Researcher: The target is a cytoplasmic protein with this sequence: MTTYIALLRGINVGGKNVIKMVDLKKVFEAMGLSDVQTYIQSGNVLFKSNEQEESLRNRLEHQIEATFGFSVTVVLRTSAELQQLISDYPFSEEETAAAAEGSDFESQYVALLTHEPLKEKIVSLDTYANTNNQFQIIGRDVFLLLHQSIRNSQLANNLYKLGVPATMRNWKTISKIAALAKTKET

The starting design is a 67-residue minibinder: EESPEERIFRILRRYIEQFKRVLSSSSSPEEKESELELLYLELESQISDPVDEEIFDEAMEALIAEL

Modelled complex:
């Protein structure tokens, strides 16, 4: 049994696409997924399954749409993948401290993609990067380090141009999810 | 003086109006989806103390219910 984390994109924002966490948990359980636990309203769901990622993602997206009446992008990671994501964090303490010093907003974000982006899309994205808007891509994970609000970041605003389904979380959220997933491995 | 709950609710109310403006804009569906995601992430950074997800979730539930 593999511990998976499902990260839903864009639910419970703006009064539309509302999904109660109790109902989301019931959907996962009805699909035969075990040890289901939700974490916060942005739609992070820990569970165990022997299914392969692509098949599982497609099943989840279908069942969520069938149950709630709207399409939701689902990104999957295993607990092992999240532990590696934490371990691979690419920015130094000096760099993160500098970004945090200049802003009242969170500076560290991760976009989790369903697939590795094409190299030409990465090259195009790099045109939005600068010393105050940095990114690094490791596999399917895009690490952002921003010196200002993410809403004012041209890099963040153009991330969708990578052309791969994705969802974004702040670093504190990803760190907490990784810690929760690790507790399920013991 | 303003309580922590009053502060959080005041901030969320401003962001709900911004969410409504994005939803009613003439932007493409893909642009709207991106704008909503970034707006949510900024809101999260404004009202979350690093450790108290329960207070955040309660506030978000209350404000979503107002929409």
């Amino acid at each position: 049994m593999t511990t998976y984390i499902a990260l839903l994109r864009g639910i419970n924002v703006g009064g539309k696409n509302v999904i109660k966490m109790v109902d989301l948990k019931k959907v996962f359980e009805a699909m035969g997924l075990s040890d289901v636990q939700t974490y916060i309203q942005s739609g992070n769901v820990l569970f165990k399954s022997n299914e392969q990622e692509e098949s599982l993602r497609n099943r989840l997206e279908h069942q969520i749409e069938a149950t709630f009446g709207f399409s939701v992008t689902v990104v999957l990671r295993t607990s092992a993948e999240l532990q590696q994501l934490i371990s691979d964090y690419p920015f130094s303490e000096e760099e993160t401290a500098a970004a945090a010093e200049g802003s009242d907003f969170e500076s560290q974000y991760v976009a989790l993609l369903t697939h590795e982006p094409l190299k030409e899309k990465i090259v195009s994205l790099d045109t939005y990067a600068n010393t105050n808007n940095q990114f690094q891509i490791i596999g399917r994970d895009v690490f952002l380090l921003l010196h200002q609000s993410i809403r004012n970041s041209q890099l963040a605003n153009n991330l969708y141009k990578l052309g791969v389904p994705a969802t974004m979380r702040n670093w504190k959220t990803i760190s907490k999810i990784a810690a929760l997933a690790k507790t399920k491995e013991t | 003086e303003e309580s922590p709950e009053e502060r959080i609710f005041r901030i969320l109310r401003r962001y709900i109006e911004q969410f409504k403006r994005v939803l009613s804009s003439s932007s493409s569906p893909e642009e709207k989806e991106s704008e909503l995601e970034l707006l949510y992430l900024e809101l999260e950074s404004q009202i979350s103390d690093p450790v108290d997800e329960e207070i955040f979730d309660e506030a978000m539930e209350a404000l979503i219910a107002e929409l």

Where do they meet?

Modeller: The binder's second helix lies against target residues Y109, I150 and M168, with salt bridges to R9 and R151. Its first and third helices approach the target's glycine-rich loop, N12 to K16, and the third also meets Y39, I40 and Q41. All the structures and binding outcomes here are computed, with no experiment behind them. Each mutant is compared with the reference, the best design so far.

Researcher: Binder I64, in the third helix, rests against target N12 and V18. Would you estimate that I64W improves, impairs or maintains binding?

Modeller: It likely maintains it. The tryptophan keeps N12 and exchanges V18 for V13, G14 and G15. Covering more of the loop brings no evident advantage, and the starting design remains the reference.

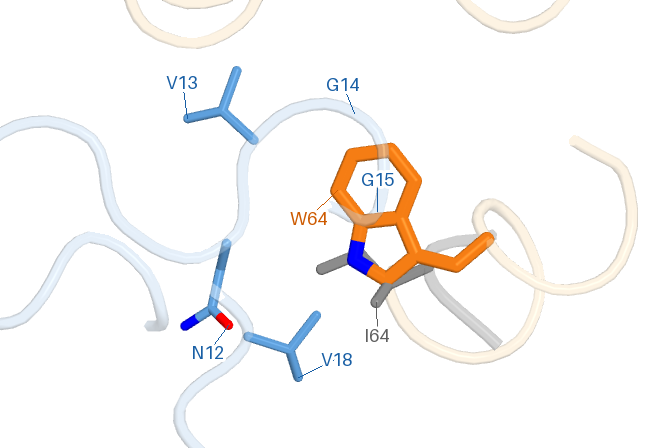
Binder replacement I64W beside target N12, V13, G14, G15 and V18, with the old side chain gray, the new one orange and target residues blue. In every panel, a dashed line is a polar contact in that particular model; the discussion ignores those that don't recur across predictions.

Researcher: In the second helix, E37 forms a salt bridge with target R9 and a hydrogen bond to the M168 backbone. Is E37Q likely to make the binder stickier?

Modeller: No, binding is likely unchanged, so E37 stays. Glutamine still touches R9 but loses both polar interactions. A salt bridge appears between binder D49 and target K172, which may compensate.

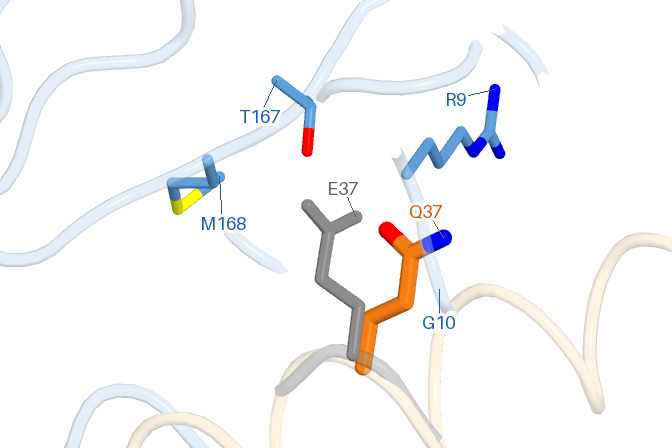
E37Q with target R9, G10, T167 and M168.

Researcher: Q18, in the first helix, hydrogen-bonds to target R151. Is Q18E harmful or helpful to the complex?

Modeller: Neither; it is predicted to be roughly neutral and is not kept. The hydrogen bond becomes a salt bridge. Binder E42 already pairs with that arginine, so another acid may add little.

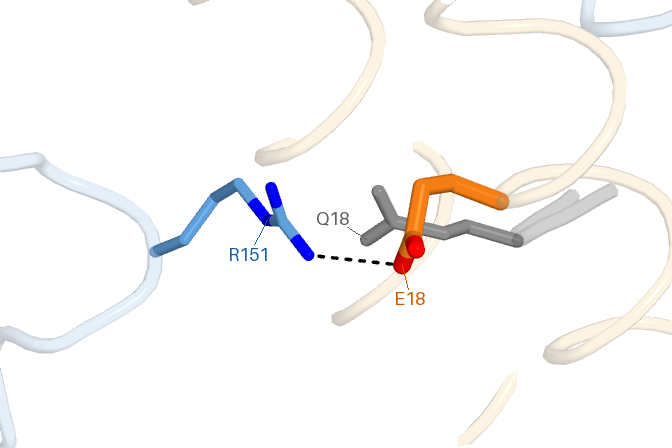
Q18E with target R151.

Researcher: Back to I64, next to target N12 and V18. Does I64L improve binding?

Modeller: No, the prediction is about level, and isoleucine stays. Leucine touches target G14 and G15 instead, while binder L67 loses G14. It looks like an exchange of similar contacts.

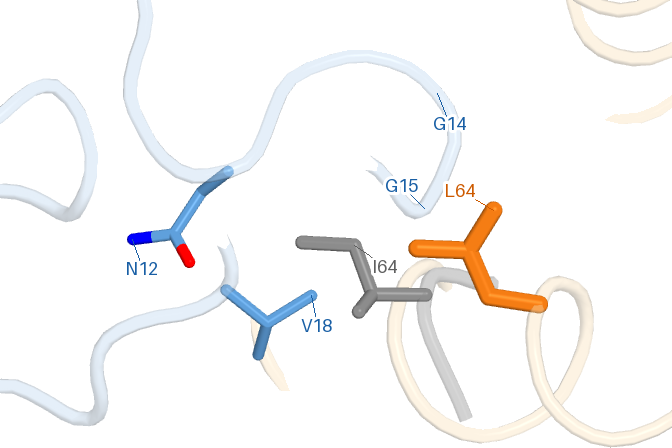
I64L with target N12, G14, G15 and V18.

Researcher: E30, in the second helix, lies against target Y160, and E37 holds R9 and the M168 backbone. Is binding impaired by E30Y+E37D?

Modeller: Yes, predicted binding is impaired, and the pair is dropped. The tyrosine finds no stable partner. The shorter aspartate keeps the R9 salt bridge but misses the backbone, and binder L38 loses M168 too. E37Q gives up that same hydrogen bond without penalty, so its loss alone is an unlikely explanation. Either replacement could be responsible.

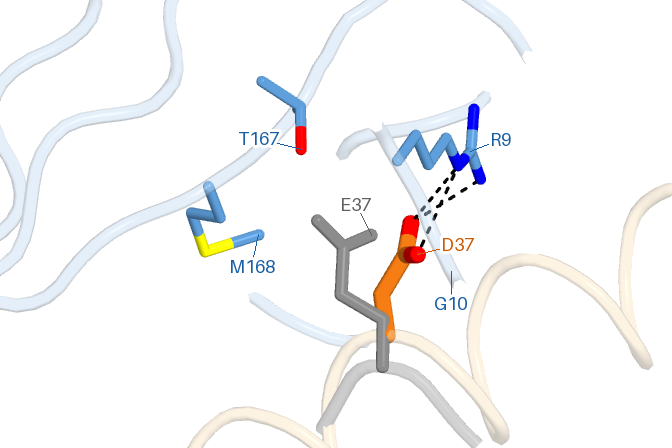
E37D with target R9, G10, T167 and M168.

Researcher: In the middle of that helix, L41 nestles among target Y109, I150, M168 and R169. E42 touches F105, hydrogen-bonds to S149 and pairs with R151. What is your estimate for L41F+E42P?

Modeller: It likely impairs binding severely, and the reference stands. The mutant cannot be placed reliably on the target, so its contacts are unknown. Proline removes the charge and lacks the backbone NH a helix needs, while phenylalanine may crowd the leucine's space. Their effects cannot be separated.

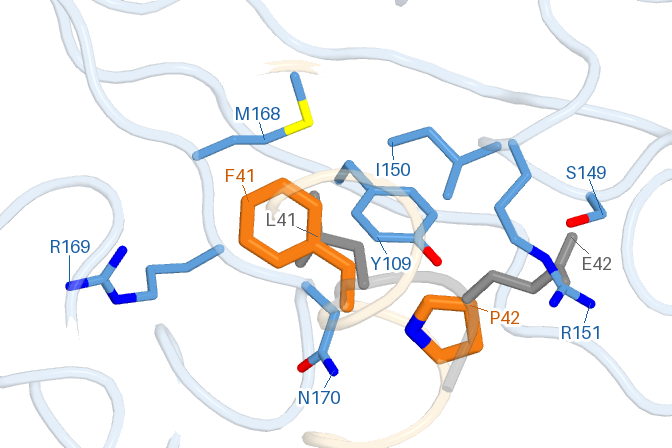
L41F+E42P with target Y109, S149, I150, R151, M168, R169 and N170.

Researcher: E30 touches target Y160, and nearby E33 forms a salt bridge with R9. Would E30D+E33P make the binder stickier?

Modeller: No, likely less sticky, so neither is kept. The binder shifts on the target: D30 only grazes R9, P33 meets M168, and binder L38 loses A156 and N157. The lost salt bridge or a proline-distorted helix could explain it, though the aspartate may contribute.

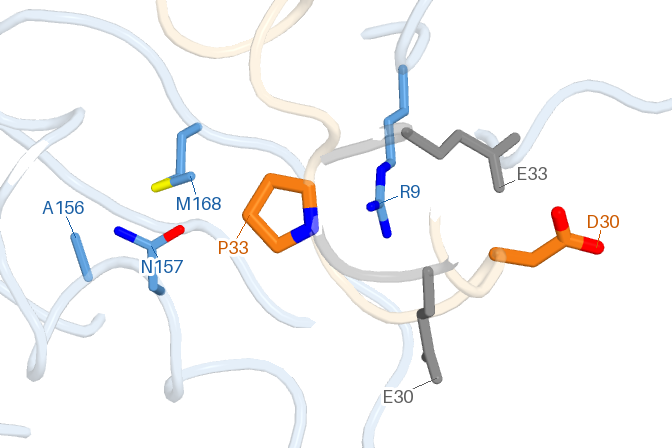
E30D+E33P, with the old binder laid onto the new pose, near target R9, A156, N157 and M168.

Researcher: Would I64F, replacing the isoleucine beside target N12 and V18, be harmful or helpful?

Modeller: Roughly neutral in the prediction, leaving the reference as it is. The ring meets target G14 and G15, while binder L23 and L67 lose G14. With tryptophan, leucine and phenylalanine all comparable to isoleucine, this position seems to accept varied hydrophobic shapes.

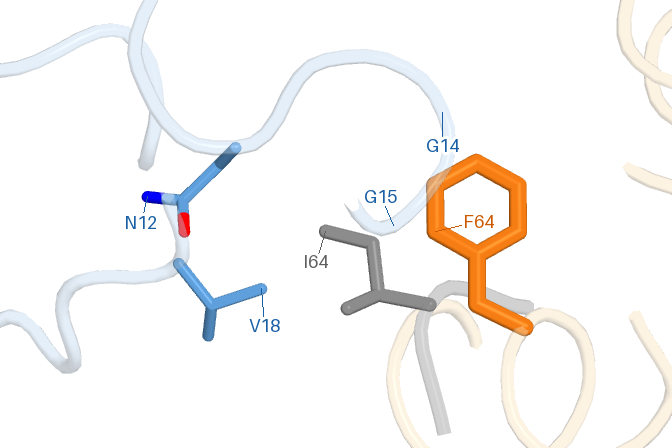
I64F with target N12, G14, G15 and V18.

Researcher: L36, in the second helix, touches target V13. Does L36Y improve binding?

Modeller: No, it is expected to bind about as well, and L36 stays. Tyrosine touches the same valine, and its hydroxyl finds no target partner. Binder E31 and S34 gain contact with target Y160, but other contacts fade, which may even things out.

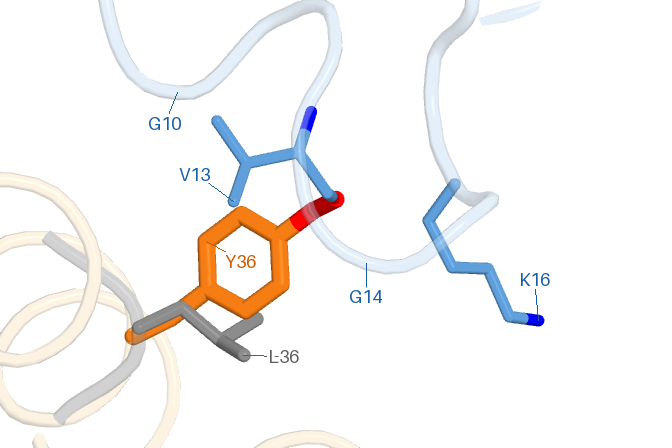
L36Y with target G10, V13, G14 and K16.

Researcher: S45, late in the second helix, sits against target E106. Is binding impaired by S45A?

Modeller: Not at all; predicted binding is enhanced, and this mutant becomes the reference. Alanine keeps E106 and adds N170, and binder D49 pairs with target K172. That pair also appears with the neutral E37Q, so it is probably not the whole reason. Alanine favors a helix more than serine does, and it avoids burying a hydroxyl that has no hydrogen bond to the target.

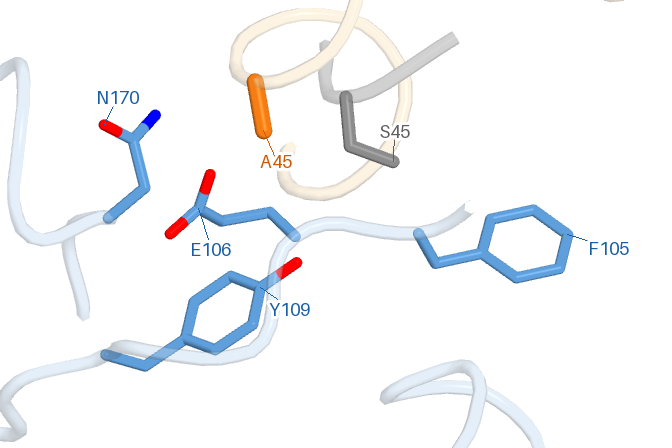
S45A with target F105, E106, Y109 and N170.

Researcher: M60, in the third helix, touches target Q41. Do you expect M60Y to improve, impair or maintain binding?

Modeller: It likely improves it greatly, and the reference now carries S45A+M60Y. Tyrosine lies against target Q41 and N12 and hydrogen-bonds to the backbone of N12 and G14. Binder Y40 also gains a hydrogen bond to the target's S42 backbone. Glycine-rich loops leave their backbone accessible, so a rigid ring tipped with a hydroxyl plausibly anchors this one as methionine cannot.

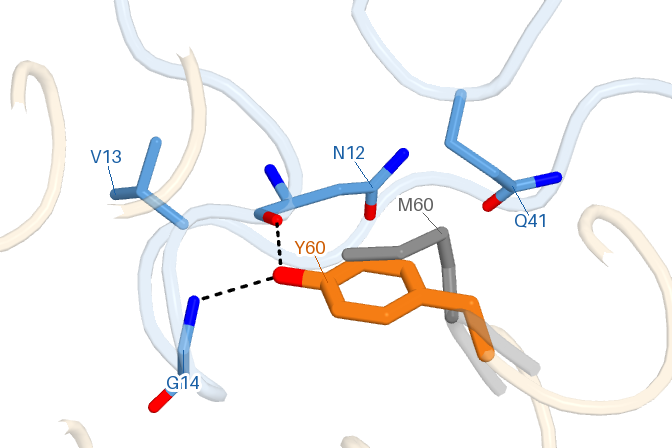
M60Y with target N12, V13, G14 and Q41.

Researcher: In this reference, F19 in the first helix touches target G14, and L38 in the second touches I150 and R151. Is F19Y+L38F likely to be stickier?

Modeller: Yes, likely stickier, and both replacements join the reference. Y19 keeps G14 and hydrogen-bonds to the G15 backbone. F38 extends over A156, N157 and M168 as well, regaining surface that leucine covers in the starting design. Binder Y15 now bonds to the target's G14 backbone, and binder E35 pairs with R151. Better loop anchoring and fuller packing could both help, but neither replacement is seen alone.

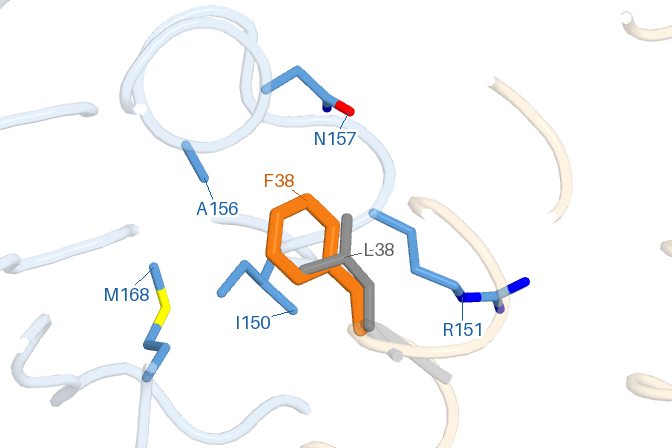
L38F with target I150, R151, A156, N157 and M168.

Researcher: That E35, in the second helix, lies along target R151 as well as forming the salt bridge. Is E35Q harmful or helpful?

Modeller: Neither, by the prediction, so E35 stays. Glutamine remains against R151 and hydrogen-bonds to its backbone and to N157. Those bonds may make up for the lost charge pair.

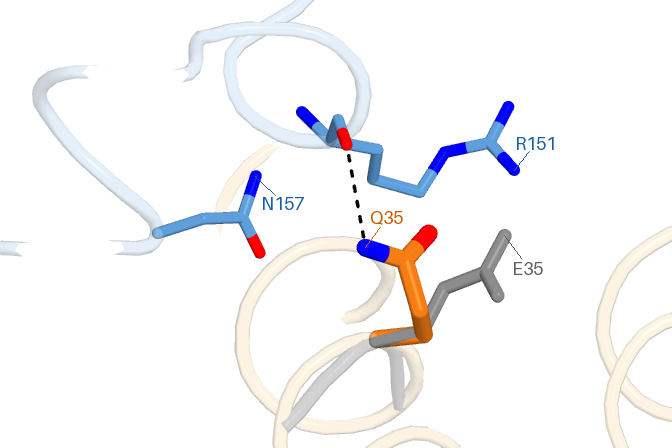
E35Q with target R151 and N157.

Researcher: Binder Q18 now only brushes target R151. Does Q18I improve binding?

Modeller: No, it is predicted to be roughly neutral and is not adopted. Isoleucine makes equally little contact. Together with Q18E, this suggests that the position matters little to the interface.

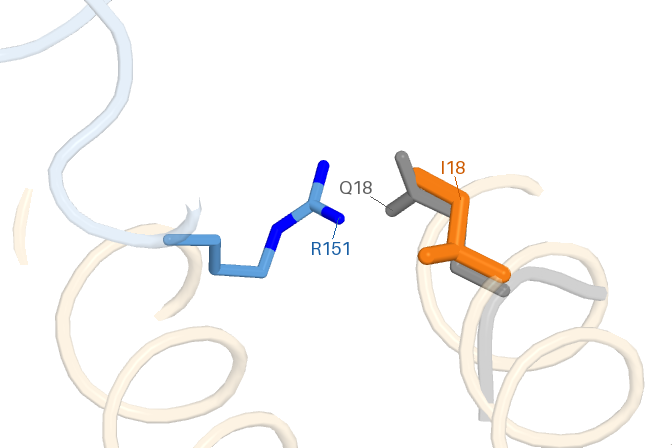
Q18I with target R151.

Researcher: Y15, in the first helix, hydrogen-bonds to the target's G14 backbone. Y40, in the second, touches Q41 and S42 and bonds to the S42 backbone. Is binding impaired by Y15K+Y40F?

Modeller: Yes, predicted binding is badly impaired, and both tyrosines stay. Lysine makes no lasting target contact. Phenylalanine keeps Q41 and S42 and adds V13, but has no hydroxyl for the hydrogen bond. Binder Y19 also loses its bond to G15. Losing these backbone anchors probably explains the drop, though how much each replacement costs is unknown.

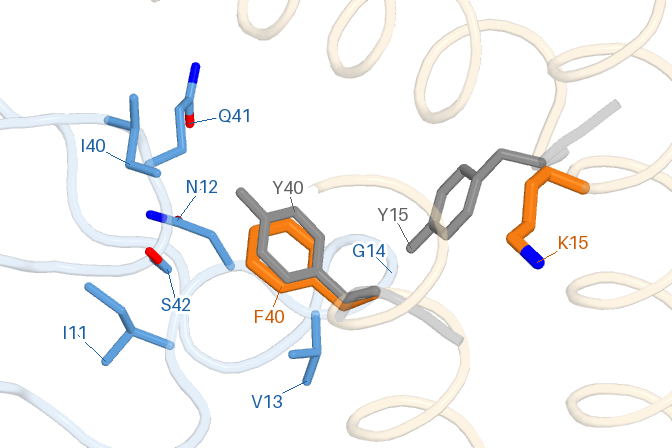
Y15K+Y40F with target I11, N12, V13, G14, I40, Q41 and S42.

Researcher: Which design is best overall?

Modeller: The one carrying F19Y+L38F+S45A+M60Y. Its interface is modelled with confidence, and it is predicted to bind far better than the starting design.

Its sequence is: EESPEERIFRILRRYIEQYKRVLSSSSSPEEKESELEFLYLELEAQISDPVDEEIFDEAYEALIAEL

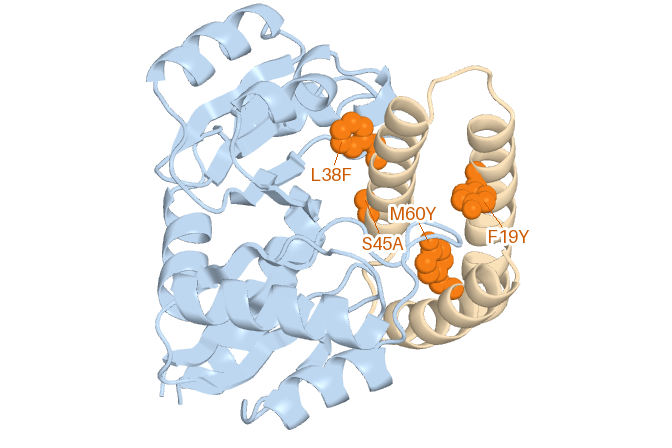
The whole final complex, with the target pale blue, the binder pale orange and the side chains that differ from the start as orange spheres.

Researcher: What does this target want from a binder?

Modeller: The predictions favor tyrosines that hydrogen-bond to its backbone. Binder Y15, Y19 and Y60 hold the glycine-rich loop, and Y40 holds target S42. The evidence is clearest for Y60, since the others change only in pairs.

Along the binder's second helix, they favor hydrophobic F38 against target I150, A156 and M168, L41 against Y109 and M168, and a small alanine at 45 beside E106 and N170. Binder E42 pairs with target R151 and bonds to S149. The acids at binder positions 35 and 37 also meet arginines, but either can be glutamine at little predicted cost.

Binder position 18 is permissive, and extra bulk at 36 or 64 brings no predicted gain. The predictions argue against prolines in the second helix, changing E30 together with E33 or E37, and giving up the tyrosines at 15 and 40, although each of those warnings rests on paired replacements.